# Side-chain requirements of a nanobody against a Sphingobium acyl carrier protein

The starting design was a 124-residue nanobody (VHH), which sat with its CDR2 and CDR3 loops against a largely helical face of an acyl carrier protein from Sphingobium. All structures were computed rather than measured, as was every judgement that a substitution strengthened, weakened or preserved binding. Residues are numbered sequentially along each chain, not by an antibody scheme.

Target sequence: MARGGDIGMADVAALFADVFGIPAETVESATSADDVGTWDSMGHLVLIQTIEERFRITLEMNEMFEIVDAGSALTVLQRHGASGHA

Starting nanobody: QVQLQESGGGLVQAGGSLRLSCAASGRTVSDLDMGWFRQAPGKEREFVAAVYVILGITYYADSVKGRFTISRDNAKNTVFLQMNSLKPEDTAVYYCAGNDKRTLSARPSAFDYWGKGTQVTVSS

Co-folded model of the target and the binder:
Amino acid sequence: MARGGDIGMADVAALFADVFGIPAETVESATSADDVGTWDSMGHLVLIQTIEERFRITLEMNEMFEIVDAGSALTVLQRHGASGHA
Amino acid sequence: QVQLQESGGGLVQAGGSLRLSCAASGRTVSDLDMGWFRQAPGKEREFVAAVYVILGITYYADSVKGRFTISRDNAKNTVFLQMNSLKPEDTAVYYCAGNDKRTLSARPSAFDYWGKGTQVTVSS
């Protein structure tokens, strides 16, 4: 796929705002659970569920654990977006 | 204030088994995400296995999946790592780790409490 830009950091920032209740403009690639108090284990599972529902994909267990910050979330989303299938 | 003490390491032949124990004090292991990491000389500390408070989720590194089992014994306030079918590449210092932030992570940086480690040596 030439463009992972169907899904970009703006999409991740909106996702984080919806799930964690933080302002989208504060989200950076390095934004992690250390920066986000609502990103506990339940918040993580809600994040995974929201990703799966919004993007109509199924994440593998290793992908759930690969997501540790906004940057890694973007990487995982772009990996699935390139395939176009769920 | 949380203290973790590993035991059960030693020398074992390839194909053998060992059971590591991690006794905790200061907190109840059922209230912590608990994990095992290992470090071979000259290498970075790597994730082995963890058990998380939420839903009792267990997660294993691909290199140990199917051979190692993490478990808790709440009555003993202890976490175990049963290691079967051991290989020479499993040789490392094994560390028990804990985290009360309860985020789902297998990264060493997500764990706040660490034991001193126990040596496991697998001879060929």

In CDR2, Tyr52 rested on the target's Phe65, Ile54 on its Ser41, Met42 and Leu45, and Tyr59 on its Met61, Asn62 and Phe65. In CDR3, Lys101 formed a salt bridge with target Asp34, and the backbones of Arg102 and Thr103 hydrogen-bonded to target Ser41. Leu104 lay among the target's Ser41, His44, Leu45 and Phe65, and Arg107 against its Val68. Each variant was made from, and compared with, the best design up to that point, termed the parent sequence.

## The two loops across Ser41 and Phe65

Upon Ile57Phe + Lys101Asp + Leu104Phe, the complex was predicted to form far less readily. The variant could not be placed reliably on the target, so its new contacts were unknown. Aspartate would have faced a like charge in target Asp34, and the rings may have crowded target Leu45 and Phe65, but these effects could not be separated.

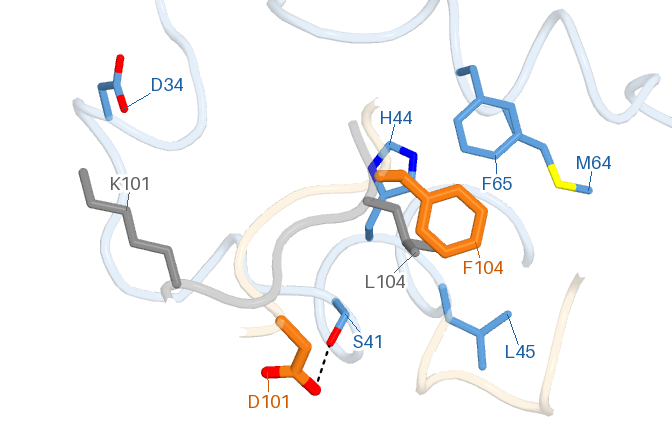
Leu104Phe and Lys101Asp near target Asp34, His44, Leu45 and Phe65, with old side chains in gray, new ones in orange and target residues in blue. These views use one predicted model apiece and draw its polar contacts as dashes; some don't hold up in repeat predictions, and the text doesn't count them.

Under Tyr52Val + Tyr59Asn + Arg102Glu, predicted binding was far worse, with no dependable binding mode. Both tyrosines had lain against target Phe65, and their smaller replacements presumably covered less of it. The reversal of charge at binder position 102 may also have contributed.

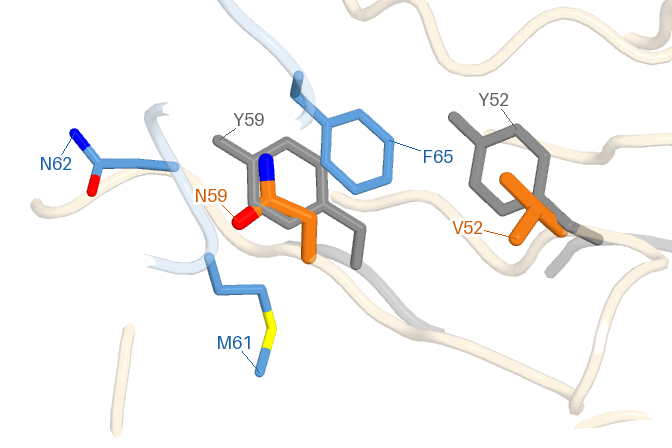
Tyr59Asn and Tyr52Val beside target Met61, Asn62 and Phe65.

Arg102Asn gave what was predicted to be a better binder, and it became the parent sequence. Asparagine kept the backbone hydrogen bonds to target Ser41 and added one from its side chain. Since nothing else was substituted, the gain belonged to this position, probably because a short polar group could reach a serine lying so close to the loop.

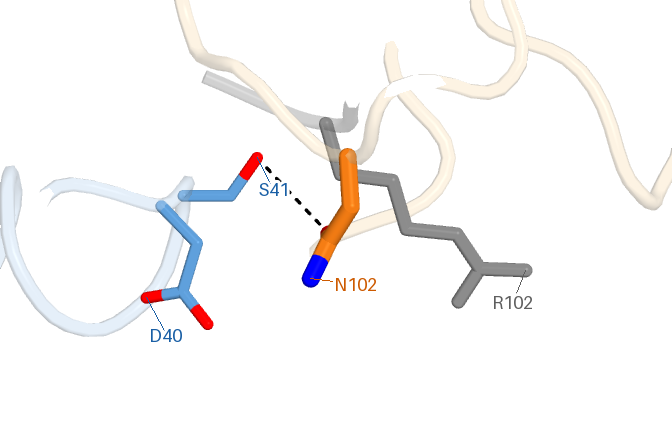
Arg102Asn beside target Asp40 and Ser41.

## CDR2 over Met61, Asn62 and Phe65

Upon Ile57Asn + Tyr59Phe + Thr103Phe, the modelled complex formed much less readily and had no well-defined arrangement. Ile57 had only grazed target Leu45 and Phe65, and asparagine brought a polar group to that nonpolar surface. Binder position 59 lost its hydroxyl, while position 103, whose backbone had bonded to target Ser41, gained a bulky ring. Any of these could have been responsible.

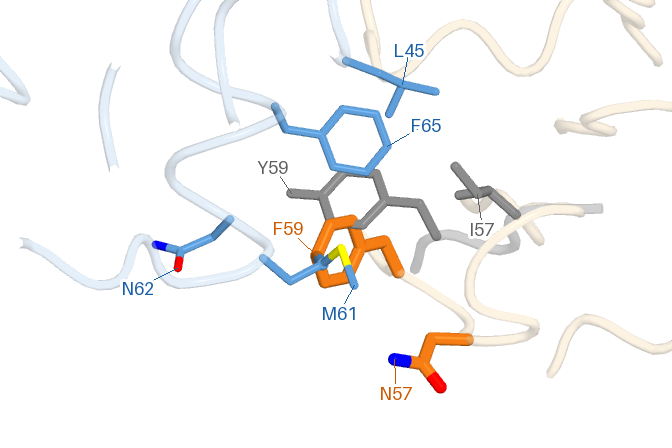
Tyr59Phe and Ile57Asn near target Leu45, Met61, Asn62 and Phe65.

Under Tyr52Asp + Ile57Phe + Tyr59Val, computed binding was again far worse, and the nanobody's position was uncertain. Both tyrosine rings over target Phe65 were removed, one in favor of a charge that would be costly to bury. A new ring at binder position 57 did not compensate.

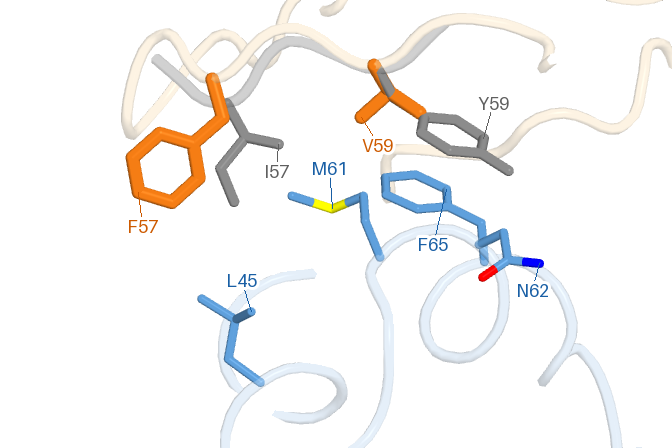
Tyr59Val and Ile57Phe, laid onto the earlier design's pose, with target Leu45, Met61, Asn62 and Phe65.

Tyr52Arg + Tyr59Met + Leu104Pro yielded a much poorer predicted binder, which could not be docked with confidence. All three original side chains had met target Phe65. Proline, being short and restrictive of the backbone, may also have reshaped CDR3.

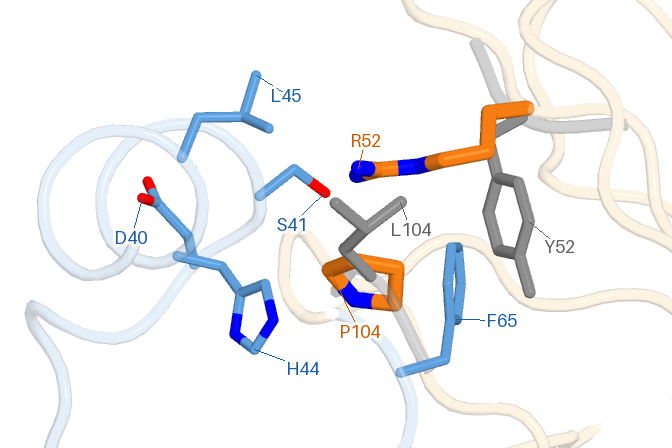
Leu104Pro and Tyr52Arg, laid onto the earlier design's pose, with target Ser41, His44, Leu45 and Phe65.

## The rim at Phe65 and Val68, and its neighbors

Upon Arg107Val alone, the complex was predicted to form far less readily, and no reliable placement remained. Arg107 had leaned on target Val68 without any salt bridge, which suggested that its long aliphatic stem was the useful part. Valine may have been too short, or its branching may have disturbed the loop.

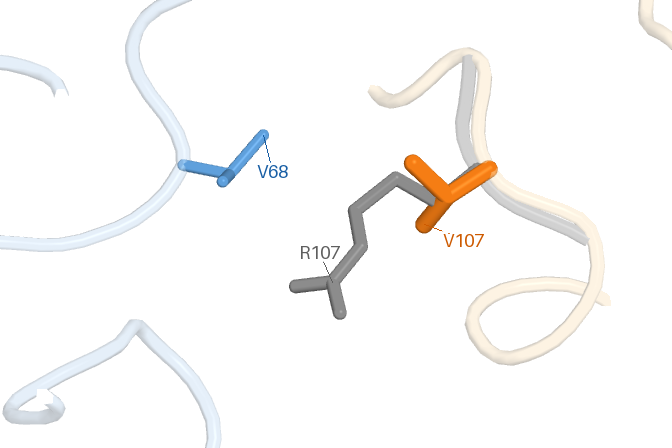
Arg107Val, laid onto the earlier design's pose, beside target Val68.

Under Thr58Val + Tyr59Thr + Ala106Ile, expected binding was much worse and the geometry unresolved. Thr58 had only brushed target Met61, and Ala106 target Phe65. Making these marginal residues more hydrophobic did not offset whatever was lost, plausibly the broad contact of the Tyr59 ring.

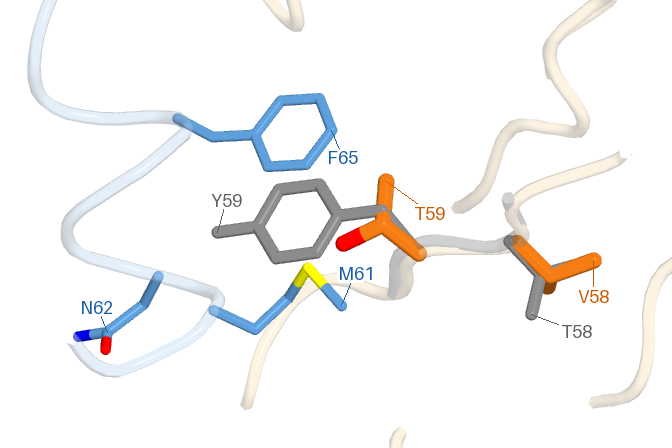
Tyr59Thr and Thr58Val, laid onto the earlier design's pose, with target Met61, Asn62 and Phe65.

Ser105Ala produced a far poorer predicted binder, with no trustworthy model of the complex. Only a hydroxyl was removed, and the serine's faint contact with target Phe65 did not explain so large an effect. The hydroxyl may have helped to hold CDR3 in shape.

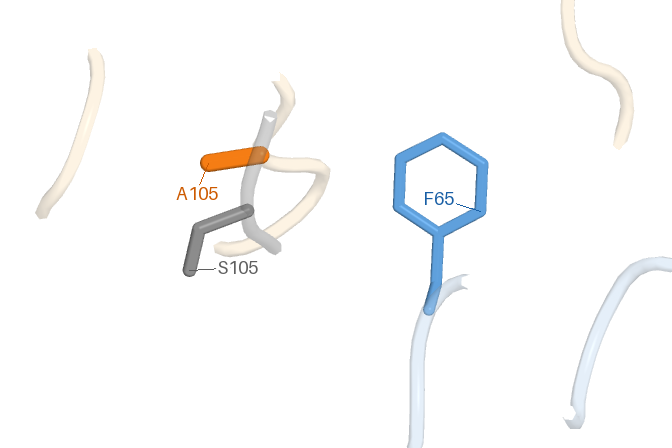
Ser105Ala beside target Phe65.

Upon Asn102Ala + Thr103Tyr + Arg107Phe, the computed complex formed far less readily and lacked a settled orientation. Alanine could not supply the side-chain hydrogen bond to target Ser41. Rings also replaced the neighboring Thr103 and the flexible arginine at target Val68, so the cause was ambiguous.

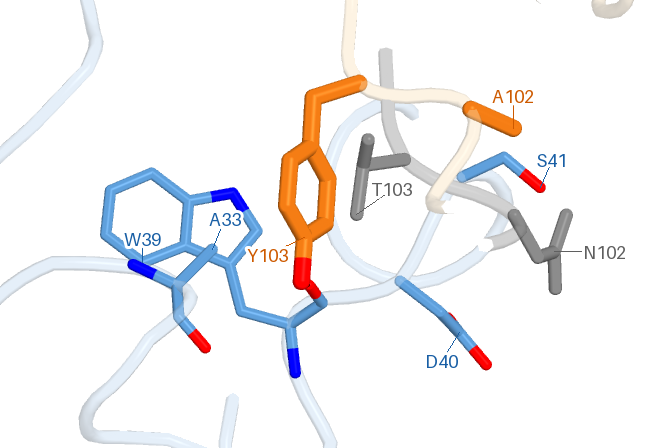
Thr103Tyr and Asn102Ala near target Ala33, Trp39, Asp40 and Ser41.

Under Tyr59Lys + Leu104Phe + Arg107Phe, predicted binding was far worse, with no credible binding mode. Lysine put a charge where a ring had covered target Met61 and Phe65. At binder position 104, phenylalanine may have been too rigid for the space beside target His44 and Leu45.

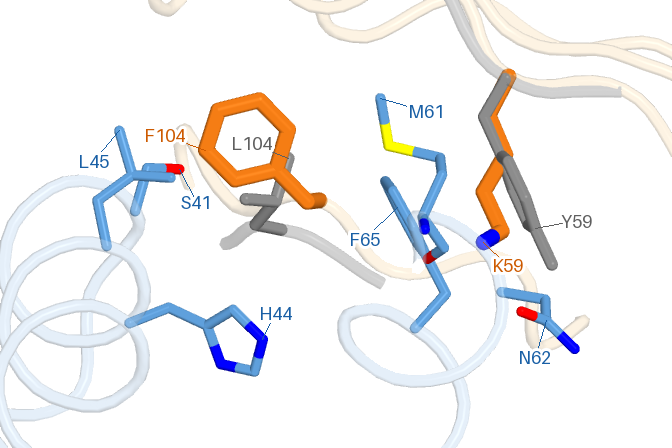
Leu104Phe and Tyr59Lys, laid onto the earlier design's pose, with target His44, Leu45, Met61 and Phe65.

Tyr59Met + Asn102Tyr + Arg107Trp was expected to bind much more weakly than the parent sequence, and its placement was unreliable. Methionine kept nonpolar character over target Met61 and Phe65 but lacked a flat face. The large rings introduced beside target Ser41 and Val68 may also have fitted poorly.

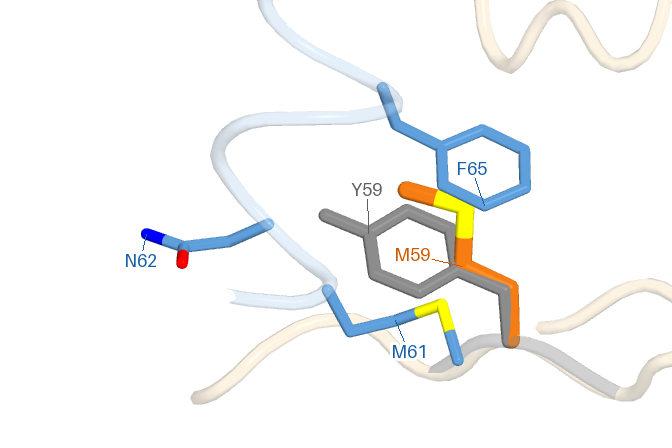
Tyr59Met, laid onto the earlier design's pose, with target Met61, Asn62 and Phe65.

Upon Ser105Phe, the complex was predicted to form far less readily, again without a dependable structure. A light touch on target Phe65 therefore did not imply room for a ring. Since alanine had also failed, bulk could not be the whole explanation, and the binder seemed to need the serine's small size and polarity together.

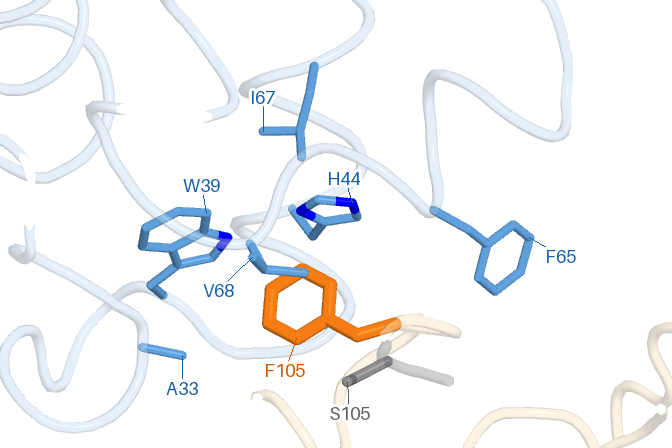
Ser105Phe among target Trp39, His44, Phe65 and Val68.

## The surface around Asp40, Ser41 and Leu45

Under Ile54Val + Tyr59Phe + Asn102His, modelled binding was far worse and the interface ill-defined. Each change was modest: less reach toward target Met42 and Leu45, no hydroxyl near target Asn62, and a larger polar group at target Ser41. Which of them mattered could not be determined.

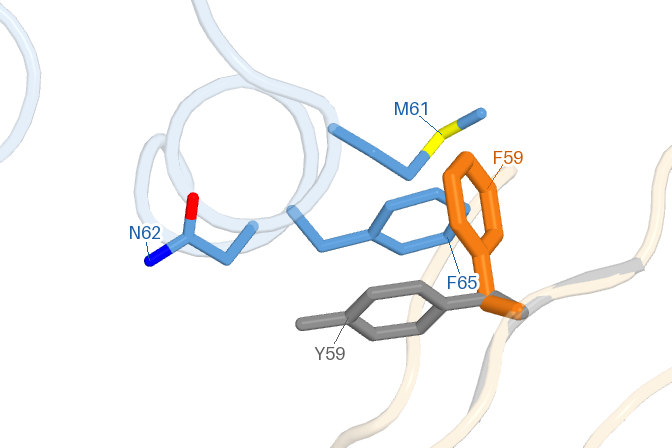
Tyr59Phe, laid onto the earlier design's pose, with target Met61, Asn62 and Phe65.

Ile54Leu + Tyr59Lys + Asn102Arg gave a much poorer predicted binder that could not be positioned with certainty. Restoring arginine reversed the earlier gain at target Ser41. The starting design had accommodated that residue, however, so the CDR2 substitutions probably contributed.

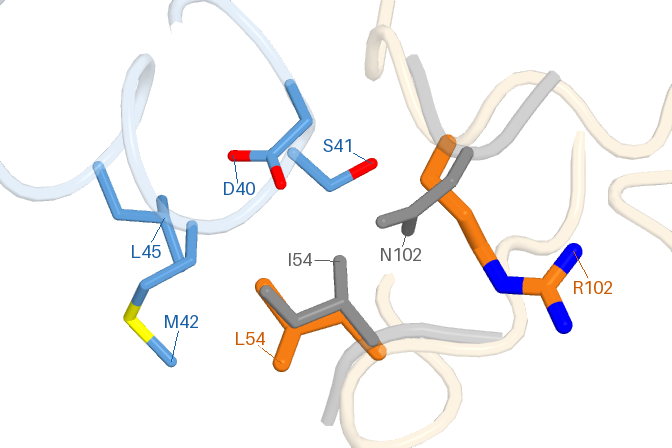
Ile54Leu and Asn102Arg, laid onto the earlier design's pose, with target Asp40, Ser41, Met42 and Leu45.

Upon Ile54Val + Asn102Asp + Arg107Asn, the complex was predicted to form less readily, although it retained a defined structure. Val54 still met target Ser41 and Leu45 but no longer Met42, and Asn107 made no lasting contact in place of that with target Val68. Asp102 kept the hydrogen bonds to target Ser41 while bringing a like charge near target Asp40. The persistence of this complex suggested that Arg107Val had cost more than the Val68 contact alone.

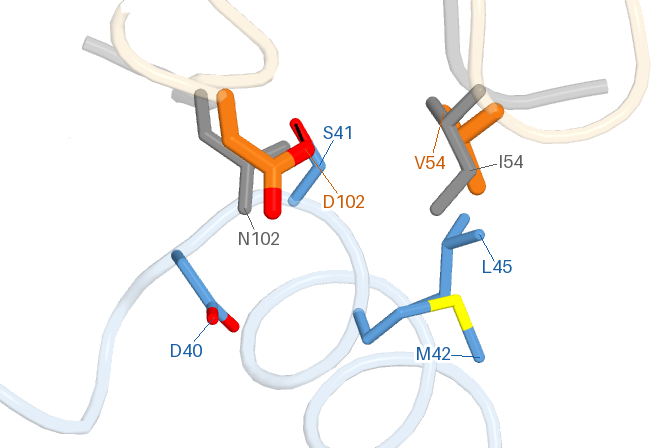
Asn102Asp and Ile54Val with target Asp40, Ser41, Met42 and Leu45.

Under Lys101Arg + Asn102Asp + Thr103Ile, predicted binding was better, and this variant became the parent sequence. Neither lysine nor arginine at binder position 101 held a steady target contact at this stage, and Ile103 gave up the threonine's backbone bond to target Ser41. Asp102 bonded to that serine through both backbone and side chain, despite the nearby target Asp40. The contacts did not account for the gain, but they showed that the like charge could be tolerated.

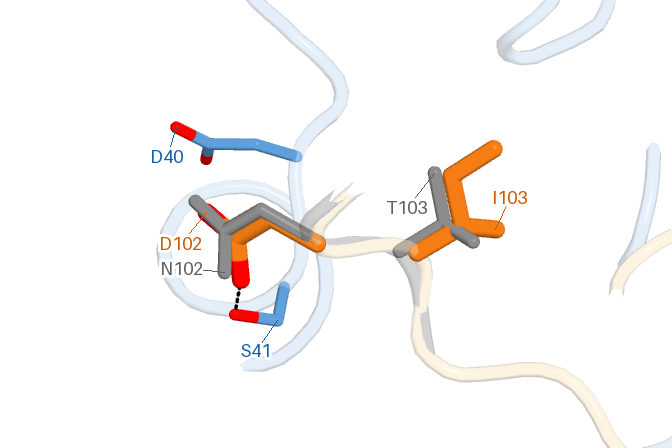
Asn102Asp and Thr103Ile beside target Asp40 and Ser41.

Leu55Ile + Ile57Leu + Leu104Met resulted in a better predicted binder, and all three substitutions were carried into the new parent sequence. Leu55 had scarcely reached target Leu45, whereas Ile55 took over the contacts with target Ser41, Met42 and Leu45 from Ile54. Leu57 settled against target Met61 and Phe65, Met104 kept the leucine's partners, and Asp102 fitted more closely against target Ser41. Better nonpolar complementarity was the likely cause, though no single substitution could be credited.

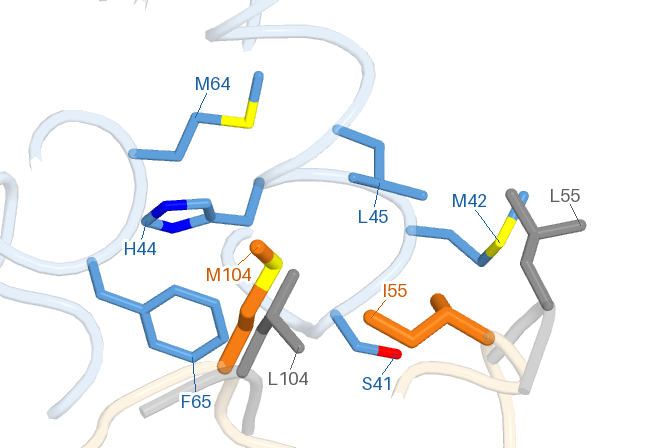
Leu104Met and Leu55Ile with target Ser41, Met42, His44, Leu45 and Phe65.

Upon Arg101Lys + Asp102Glu + Ser105Trp, the modelled complex formed far less readily and had no reliable structure. In the parent sequence, Arg101 had by now formed a salt bridge with target Asp34, and the short Asp102 was bonded to target Ser41. Both replacements preserved charge but altered geometry. Tryptophan was the likeliest cause, given the two earlier results at binder position 105.

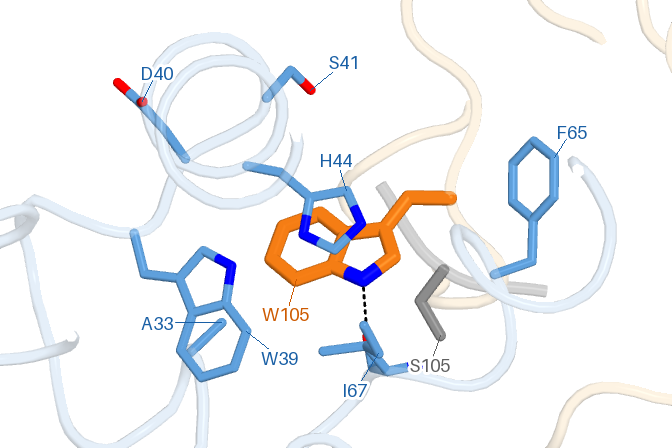
Ser105Trp among target Ala33, Trp39, His44 and Phe65.

## The resulting complex

The best design carried Leu55Ile + Ile57Leu + Lys101Arg + Arg102Asp + Thr103Ile + Leu104Met. It was predicted to bind far better than the starting nanobody, through a confidently modelled interface.

Final nanobody: QVQLQESGGGLVQAGGSLRLSCAASGRTVSDLDMGWFRQAPGKEREFVAAVYVIIGLTYYADSVKGRFTISRDNAKNTVFLQMNSLKPEDTAVYYCAGNDRDIMSARPSAFDYWGKGTQVTVSS

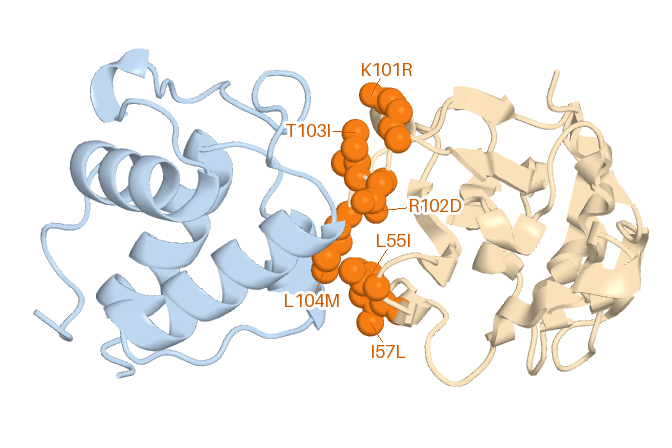
The whole final complex, with the target in pale blue, the binder in pale orange and side chains that differ from the start as orange spheres.

## What the target asks of a binder

The predictions favored nonpolar cover over the target's Met42, Leu45, Met61 and Phe65. This came from aliphatic side chains at binder positions 55, 57 and 104 (isoleucine, leucine and methionine) and from Tyr52 and Tyr59. Every variant that replaced either tyrosine, or put phenylalanine at 57 or 104, fared far worse, although none of these substitutions was tested alone.

At target Ser41, the predictions favored a short hydrogen-bonding side chain at binder position 102, either asparagine or aspartate, on a backbone that also bonded to the serine. At the periphery, the binder's Arg101 paired with target Asp34, Ile103 rested on target Ala33, and Arg107 lay against target Val68.

The clearest changes to avoid, each tested singly, were valine for the binder's Arg107 and alanine or phenylalanine for its Ser105. Rings at binder positions 102, 103 and 107 were also disfavored, though only in combinations. Overall, the predictions favored keeping the tyrosines, Ser105 and Arg107, and refining the aliphatic and short polar side chains around them.